Editing a minibinder against an isochorismatase-like protein

The target is an isochorismatase-like domain-containing protein from Atopobiaceae.

Target sequence: MKVLLVVDVQTNVMKRRNTEGLIEACNDIISRYTPEQVIYVVHKLPWERASKKKEFGAGLAVVSDCVFDKRESNAFSNPELLQKLQKLSVDEVEIIGIDGNYCIKETALGALENGLKTTVNTRAVVSKNEKAFGDTEQCLRDAGVNITSK

Starting binder sequence: GQSAETELDVFEDYMEDPIEEFEDFLFKAENDPEAQEERKELLEENPNMEEEQKKKFEQWKKLMVEKRAELKAQ

Folding the sequences together gives this model.
Amino acid sequence: MKVLLVVDVQTNVMKRRNTEGLIEACNDIISRYTPEQVIYVVHKLPWERASKKKEFGAGLAVVSDCVFDKRESNAFSNPELLQKLQKLSVDEVEIIGIDGNYCIKETALGALENGLKTTVNTRAVVSKNEKAFGDTEQCLRDAGVNITSK
Amino acid sequence: GQSAETELDVFEDYMEDPIEEFEDFLFKAENDPEAQEERKELLEENPNMEEEQKKKFEQWKKLMVEKRAELKAQ
Repeated sequence: MKVLLVVDVQTNVMKRRNTEGLIEACNDIISRYTPEQVIYVVHKLPWERASKKKEFGAGLAVVSDCVFDKRESNAFSNPELLQKLQKLSVDEVEIIGIDGNYCIKETALGALENGLKTTVNTRAVVSKNEKAFGDTEQCLRDAGVNITSK
Repeated sequence: GQSAETELDVFEDYMEDPIEEFEDFLFKAENDPEAQEERKELLEENPNMEEEQKKKFEQWKKLMVEKRAELKAQ
């Protein structure tokens, strides 16, 4: 089974970057999956309570209630994410969201570490440091991550 | 493949976001009525909440400064 991970597409993260076109690209990619194939990840800061609500970016298609939080860049730092993927017999992930050089990079590498076929769709990835993201893409390719922009 | 210089630049950007978020958090606690009301309720449940939040931020920042120093030493 293949799932889409929508990572850190939340108002506080978007506010600090140029996110023009991100929501539209995310929604187009989300539309290619059934609701049960879409998983959302939200980032919580070290001082924030476990119950702190994070707001998704305005207009983001929220098609499932499957949401995991994390406090580190790698979404698999939350063991419940991998447990969910294993329960669904997931063997492949596509990753979109923010930031290409942090959470996207580290989550993609984390997915590979857990034996998942991994794709990053750069059409729906935003990076604060766009220059550095070229190097990040090459790092991901060298590790075995499939990079697409479709 | 990333160069040491690029890795350090990315790390510096990583540190800026939570620092600015903490500053915004403190600003809202002083200036946003909805945040003030929520904070009041939470302080009733945990009077030490603000000290705990500041501790967690400072512990995170100390760890990040140490990681930055390790990257510079490479």

All structures and binding effects described here come from computational prediction, not from laboratory measurement.

The first variant changes binder proline 18 to tyrosine, and predicted affinity is higher. In the first helix, the proline rests against the target's Leu45 and Trp47. Tyrosine lies along Leu45 and Pro46 and hydrogen bonds to target His43, so its longer reach and polar-tipped ring probably suit this patch. This variant becomes the template, the design that further edits build on.

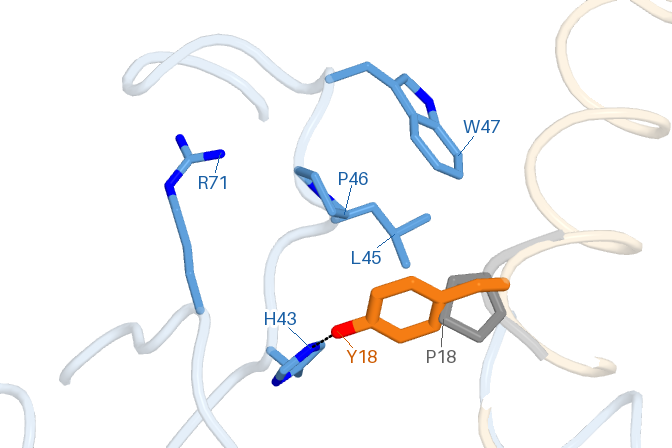
Proline 18 to tyrosine near target His43, Leu45, Pro46 and Trp47, with the old side chain gray, the new one orange and target residues blue. Each close-up shows one of several predicted models, with close polar atoms joined by dashes; the text follows the consensus of the predictions, so the two can differ.

Changing tyrosine 18 to methionine gives a poorer predicted binder. Methionine still touches the target's Leu45 and Pro46 but loses the hydrogen bond to His43, and the binder's second helix loses its salt bridges to target Arg49 and Lys52. A flexible hydrophobic chain seems unable to replace the tyrosine, which stays.

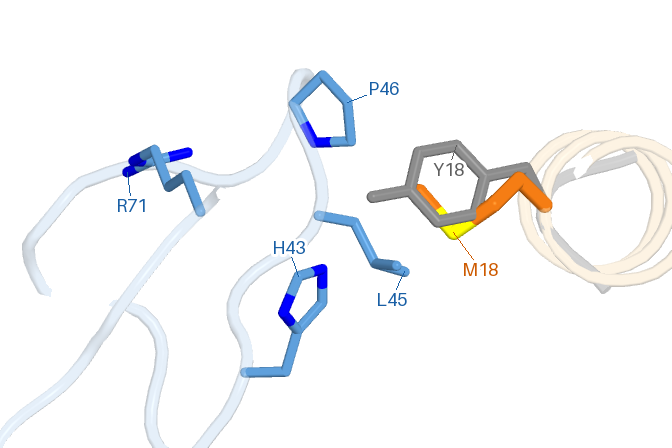
Tyrosine 18 to methionine beside target His43, Leu45 and Pro46.

Together, glutamine 2 to methionine and valine 10 to isoleucine are expected to enhance affinity. In the binder's opening loop, Met2 stays against target Asp135 and trades a hydrogen bond to Thr136 for nonpolar contact. In the first helix, Ile10 keeps valine's contacts with target Asn101 and Tyr102 and also reaches Ala132. Fuller hydrophobic coverage may explain the gain, though neither edit is tested alone. Both enter the template.

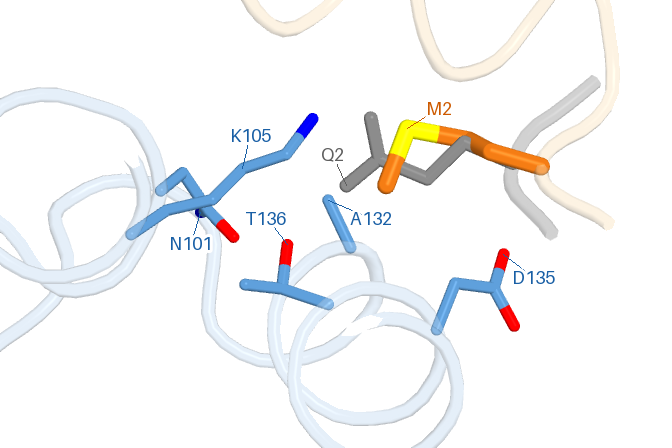
Glutamine 2 to methionine near target Ala132, Asp135 and Thr136.

With aspartate 24 to glutamate, predicted binding is unchanged. Either acid at this first-helix position pairs with the target's Lys15 and Arg16, so the extra length apparently adds nothing. The template keeps aspartate.

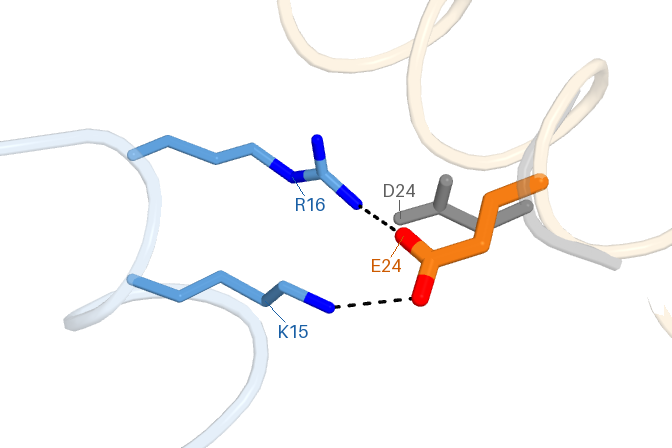
Aspartate 24 to glutamate beside target Lys15 and Arg16.

Leucine 63 to tyrosine leaves predicted affinity about the same and is not adopted. This third-helix position makes no lasting contact with the target in either form.

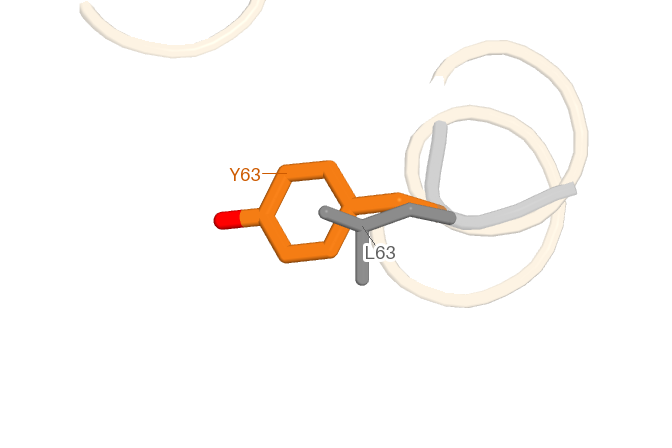
Leucine 63 to tyrosine, with no target residue near enough to show.

Combining glutamate 21 to glycine with leucine 42 to tryptophan reduces predicted binding. From the first helix, Glu21 hydrogen bonds to target Asn12, forms a salt bridge with Arg16 and lies against Leu45 and Trp47. Glycine gives up nearly all of this and generally destabilizes helices. In the second helix, residue 42 shifts from target Arg49 to Trp47. Either edit could contribute, and both are dropped.

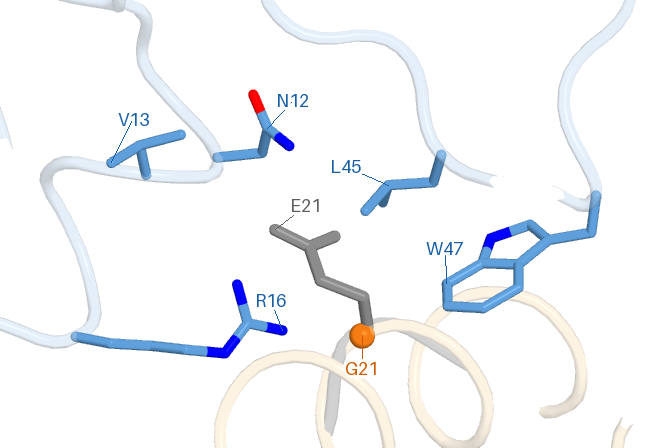
Glutamate 21 to glycine among target Asn12, Arg16, Leu45 and Trp47.

Predicted affinity is much lower with isoleucine 10 to glutamate plus tyrosine 18 to glutamine. Binder Glu10 gains a salt bridge to target Lys105 and a hydrogen bond to Thr136, but leaves Tyr102 and Ala132. Binder Gln18 only grazes the patch that tyrosine covers. The new polar contacts apparently cannot repay the lost packing, and the template stands.

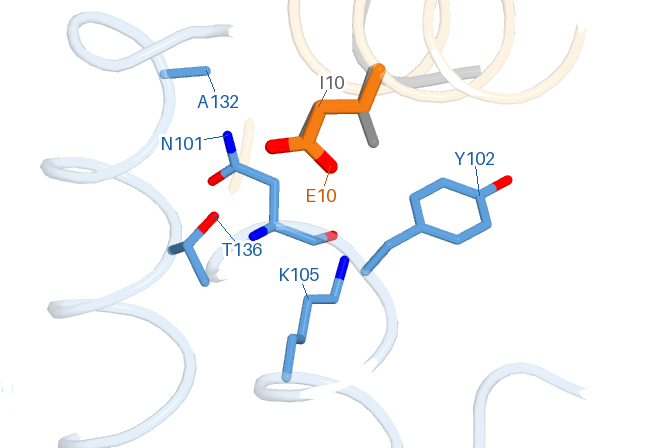
Isoleucine 10 to glutamate near target Asn101, Tyr102, Lys105, Ala132 and Thr136.

Glutamine 53 to arginine makes a comparable predicted binder. Both side chains reach from the third helix to target Trp47, and arginine also touches Pro46. The added contact brings no evident benefit, so glutamine stays.

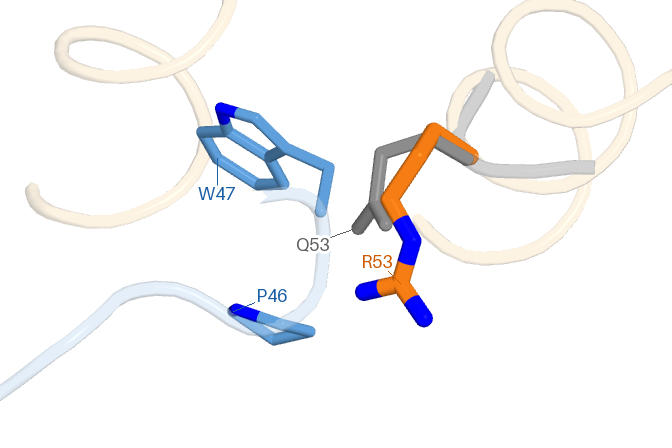
Glutamine 53 to arginine beside target Pro46 and Trp47.

Shortening glutamate 20 to aspartate is not expected to alter affinity. This first-helix residue loses its salt bridge to target Arg16, which may matter little because binder Glu21 and Asp24 also engage that arginine. The edit is set aside.

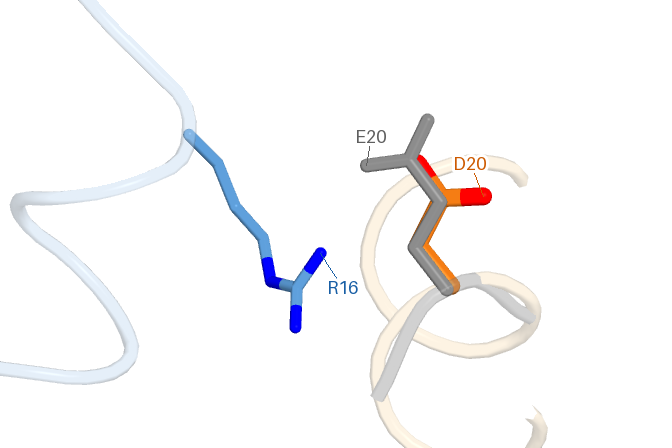
Glutamate 20 to aspartate next to target Arg16.

The variant with aspartate 13 to tryptophan and tyrosine 18 to histidine is a poorer predicted binder. In the first helix, Trp13 leaves target Lys128 for Tyr102, Asn129 and Ala132, while binder Thr6 loses touch with that alanine. Binder His18 keeps the hydrogen bond to target His43 but no longer meets Leu45. That bond is evidently not enough here, though the edits' effects cannot be separated. Neither is kept.

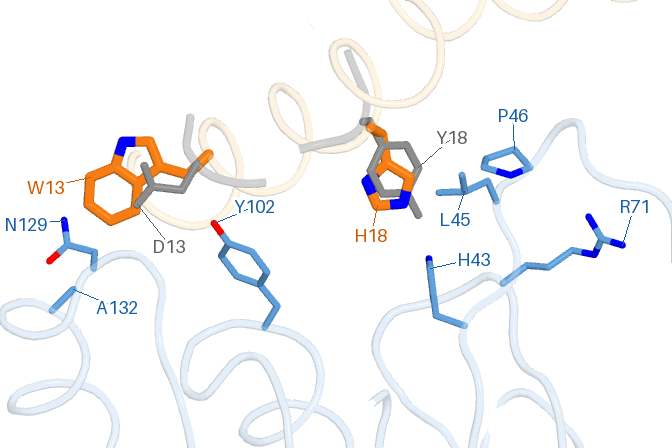
Aspartate 13 to tryptophan and tyrosine 18 to histidine, with target His43, Leu45, Pro46, Tyr102, Asn129 and Ala132.

Predicted binding is unchanged by glutamate 44 to alanine. Neither residue engages the target steadily from this spot in the second helix, and the template keeps glutamate.

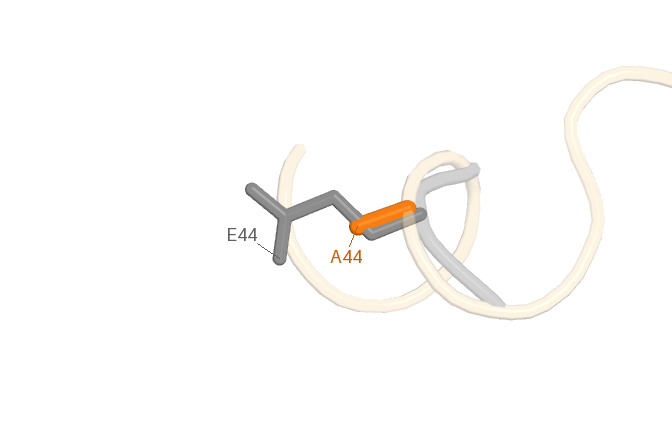
Glutamate 44 to alanine, with no target residue close enough to draw.

Glutamate 21 to proline together with aspartate 24 to arginine is expected to reduce affinity sharply. These positions lose their salt bridges to target Lys15 and Arg16 and the hydrogen bond to Asn12, and binder Tyr18 loses its hold on target His43 and Pro46. Proline probably distorts the middle of the helix, while arginine brings positive charge toward an already positive patch. Both are discarded.

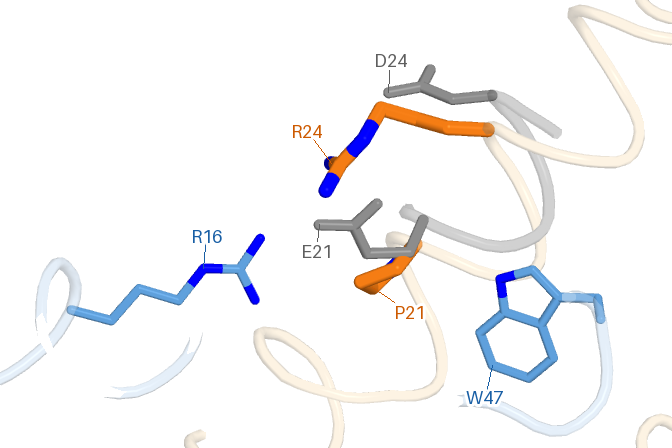
Glutamate 21 to proline and aspartate 24 to arginine near target Arg16 and Trp47, with the old binder overlaid on the new pose.

Pairing tyrosine 18 to phenylalanine with glutamate 21 to glutamine lowers predicted affinity. Both residues keep their packing, and Gln21 still hydrogen bonds to target Asn12. What they lose is the hydroxyl's bond to target His43 and the acid's salt bridge to Arg16, while several contacts shift elsewhere. This suggests that the hydroxyl, the charge or both add something beyond shape, and the template retains them.

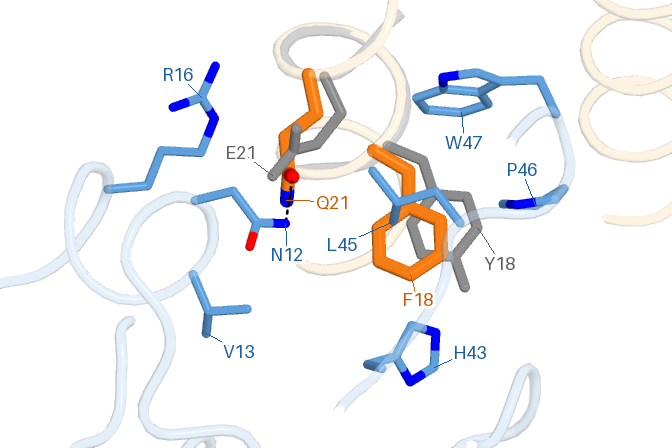
Tyrosine 18 to phenylalanine and glutamate 21 to glutamine among target Asn12, Arg16, His43, Leu45 and Trp47.

With glutamate 20 to histidine and phenylalanine 57 to tyrosine, predicted affinity holds steady. Binder His20 replaces the salt bridge to target Arg16 with packing and a backbone hydrogen bond, and residue 57 in the third helix loses a marginal contact with target Trp47. Binder Tyr18 also exchanges its contacts with target His43 and Leu45 for one with Trp47, so the His43 bond may not be indispensable. Neither edit is carried forward.

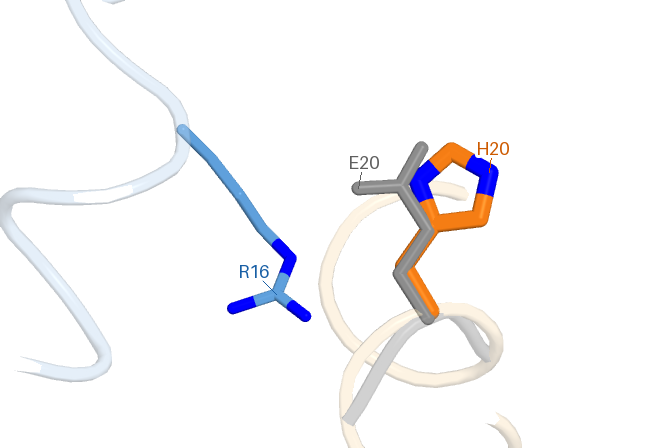
Glutamate 20 to histidine beside target Arg16.

Tyrosine 14 to arginine plus aspartate 24 to glutamate yields a similar predicted binder. In the first helix, Arg14 still lies against target Tyr102 and adds a hydrogen bond to Ser73. Binder Glu24 preserves the salt bridges, while binder Phe25 loses contact with target Trp47. These changes may be minor or may cancel, and the template is unaltered.

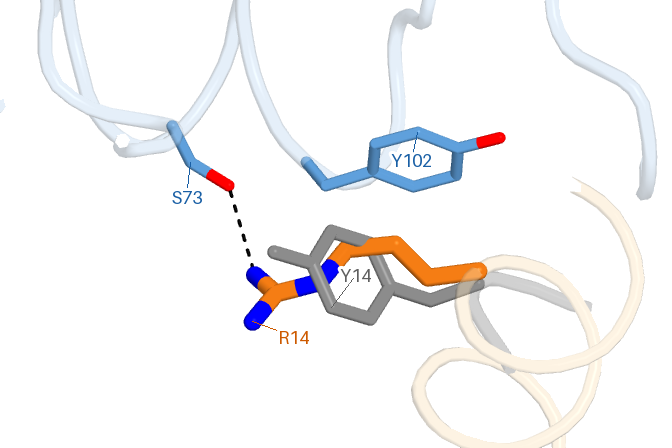
Tyrosine 14 to arginine near target Ser73 and Tyr102.

Changing glutamate 41 to isoleucine has no clear effect on predicted binding. A salt bridge from the second helix to target Arg49 becomes a nonpolar contact, which seems to serve about as well. Glutamate remains.

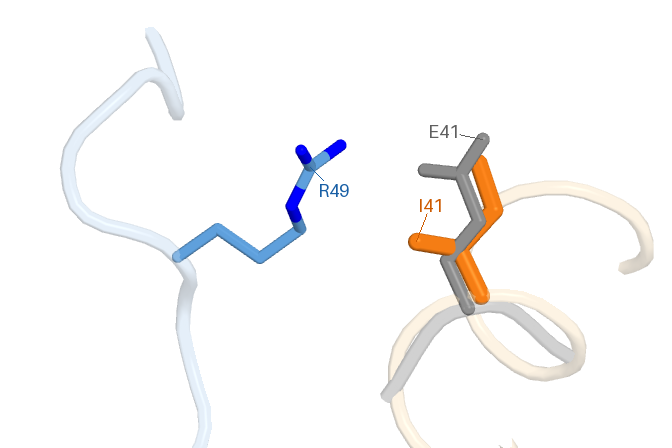
Glutamate 41 to isoleucine next to target Arg49.

Predicted binding is reduced by leucine 42 to tryptophan with glutamine 53 to isoleucine. Binder Ile53 touches target Trp47 as glutamine does, while binder Trp42 again leaves target Arg49 for Trp47. Both variants containing Trp42 fare worse, which casts suspicion on the bulky ring, but neither isolates it and the contacts offer no clear cause. The edits are dropped.

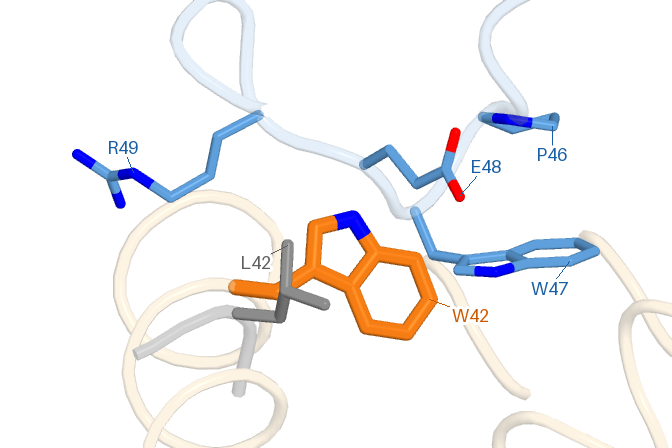
Leucine 42 to tryptophan beside target Pro46, Trp47, Glu48 and Arg49.

Glutamate 20 to glutamine leaves predicted affinity level and is not kept. The neutral side chain still rests against target Arg16 without a salt bridge, further evidence that charge at binder position 20 is optional.

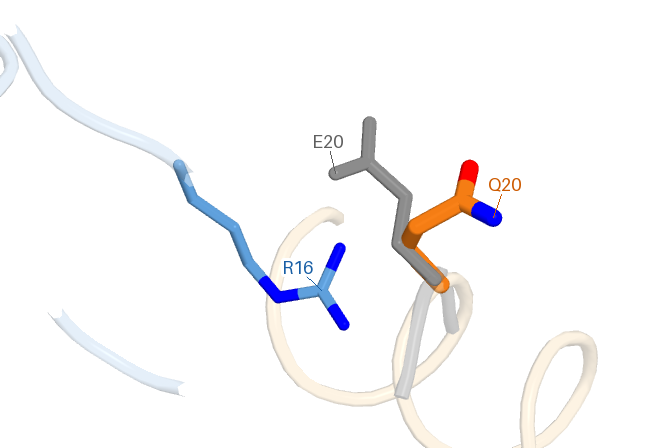
Glutamate 20 to glutamine near target Arg16.

For glutamine 53 to methionine, predicted binding is unchanged. Like arginine, methionine touches target Pro46 as well as Trp47 with no apparent gain, so the template keeps glutamine.

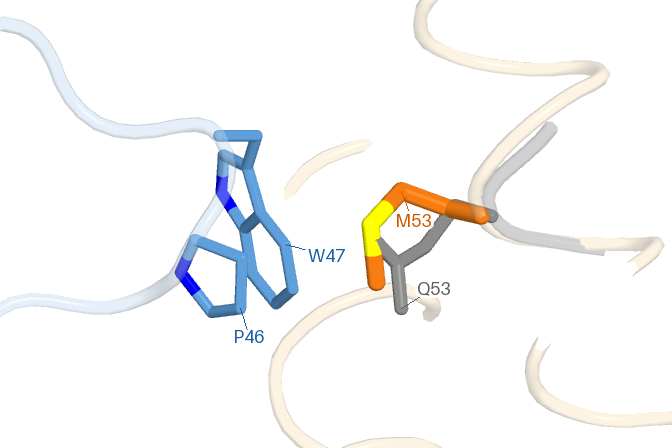
Glutamine 53 to methionine beside target Pro46 and Trp47.

The best design overall carries glutamine 2 to methionine, valine 10 to isoleucine and proline 18 to tyrosine. It is a better predicted binder than the start, and its interface is modelled with confidence.

Final binder sequence: GMSAETELDIFEDYMEDYIEEFEDFLFKAENDPEAQEERKELLEENPNMEEEQKKKFEQWKKLMVEKRAELKAQ

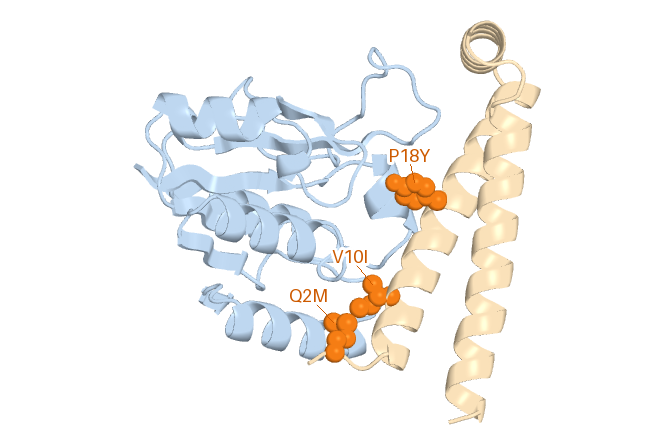
The final complex, with the target pale blue, the binder pale orange and side chains that differ from the start as orange spheres.

The predictions favor a binder whose first helix carries most of the interface. They prefer tyrosine at position 18, facing target His43, Leu45 and Pro46, and the hydrophobic pair of methionine at 2, against target Asp135 and Thr136, and isoleucine at 10, against Asn101, Tyr102 and Ala132. They also favor glutamate at 21 and either acid at 24, facing target Asn12, Lys15 and Arg16, although the case for those charges rests on paired edits. Binder Phe22, Phe25 and Met49 gather around target Trp47, but their contributions are untested.

Binder positions 14, 20, 41, 44, 53, 57 and 63 each accept a substitution with little predicted effect, so an extra contact is no guarantee of improvement. The predictions argue against replacing Tyr18 and, less certainly because the edits come in pairs, against glycine, proline or glutamine at 21, a positive charge at 24, an acid at 10, and tryptophan at 13 or 42.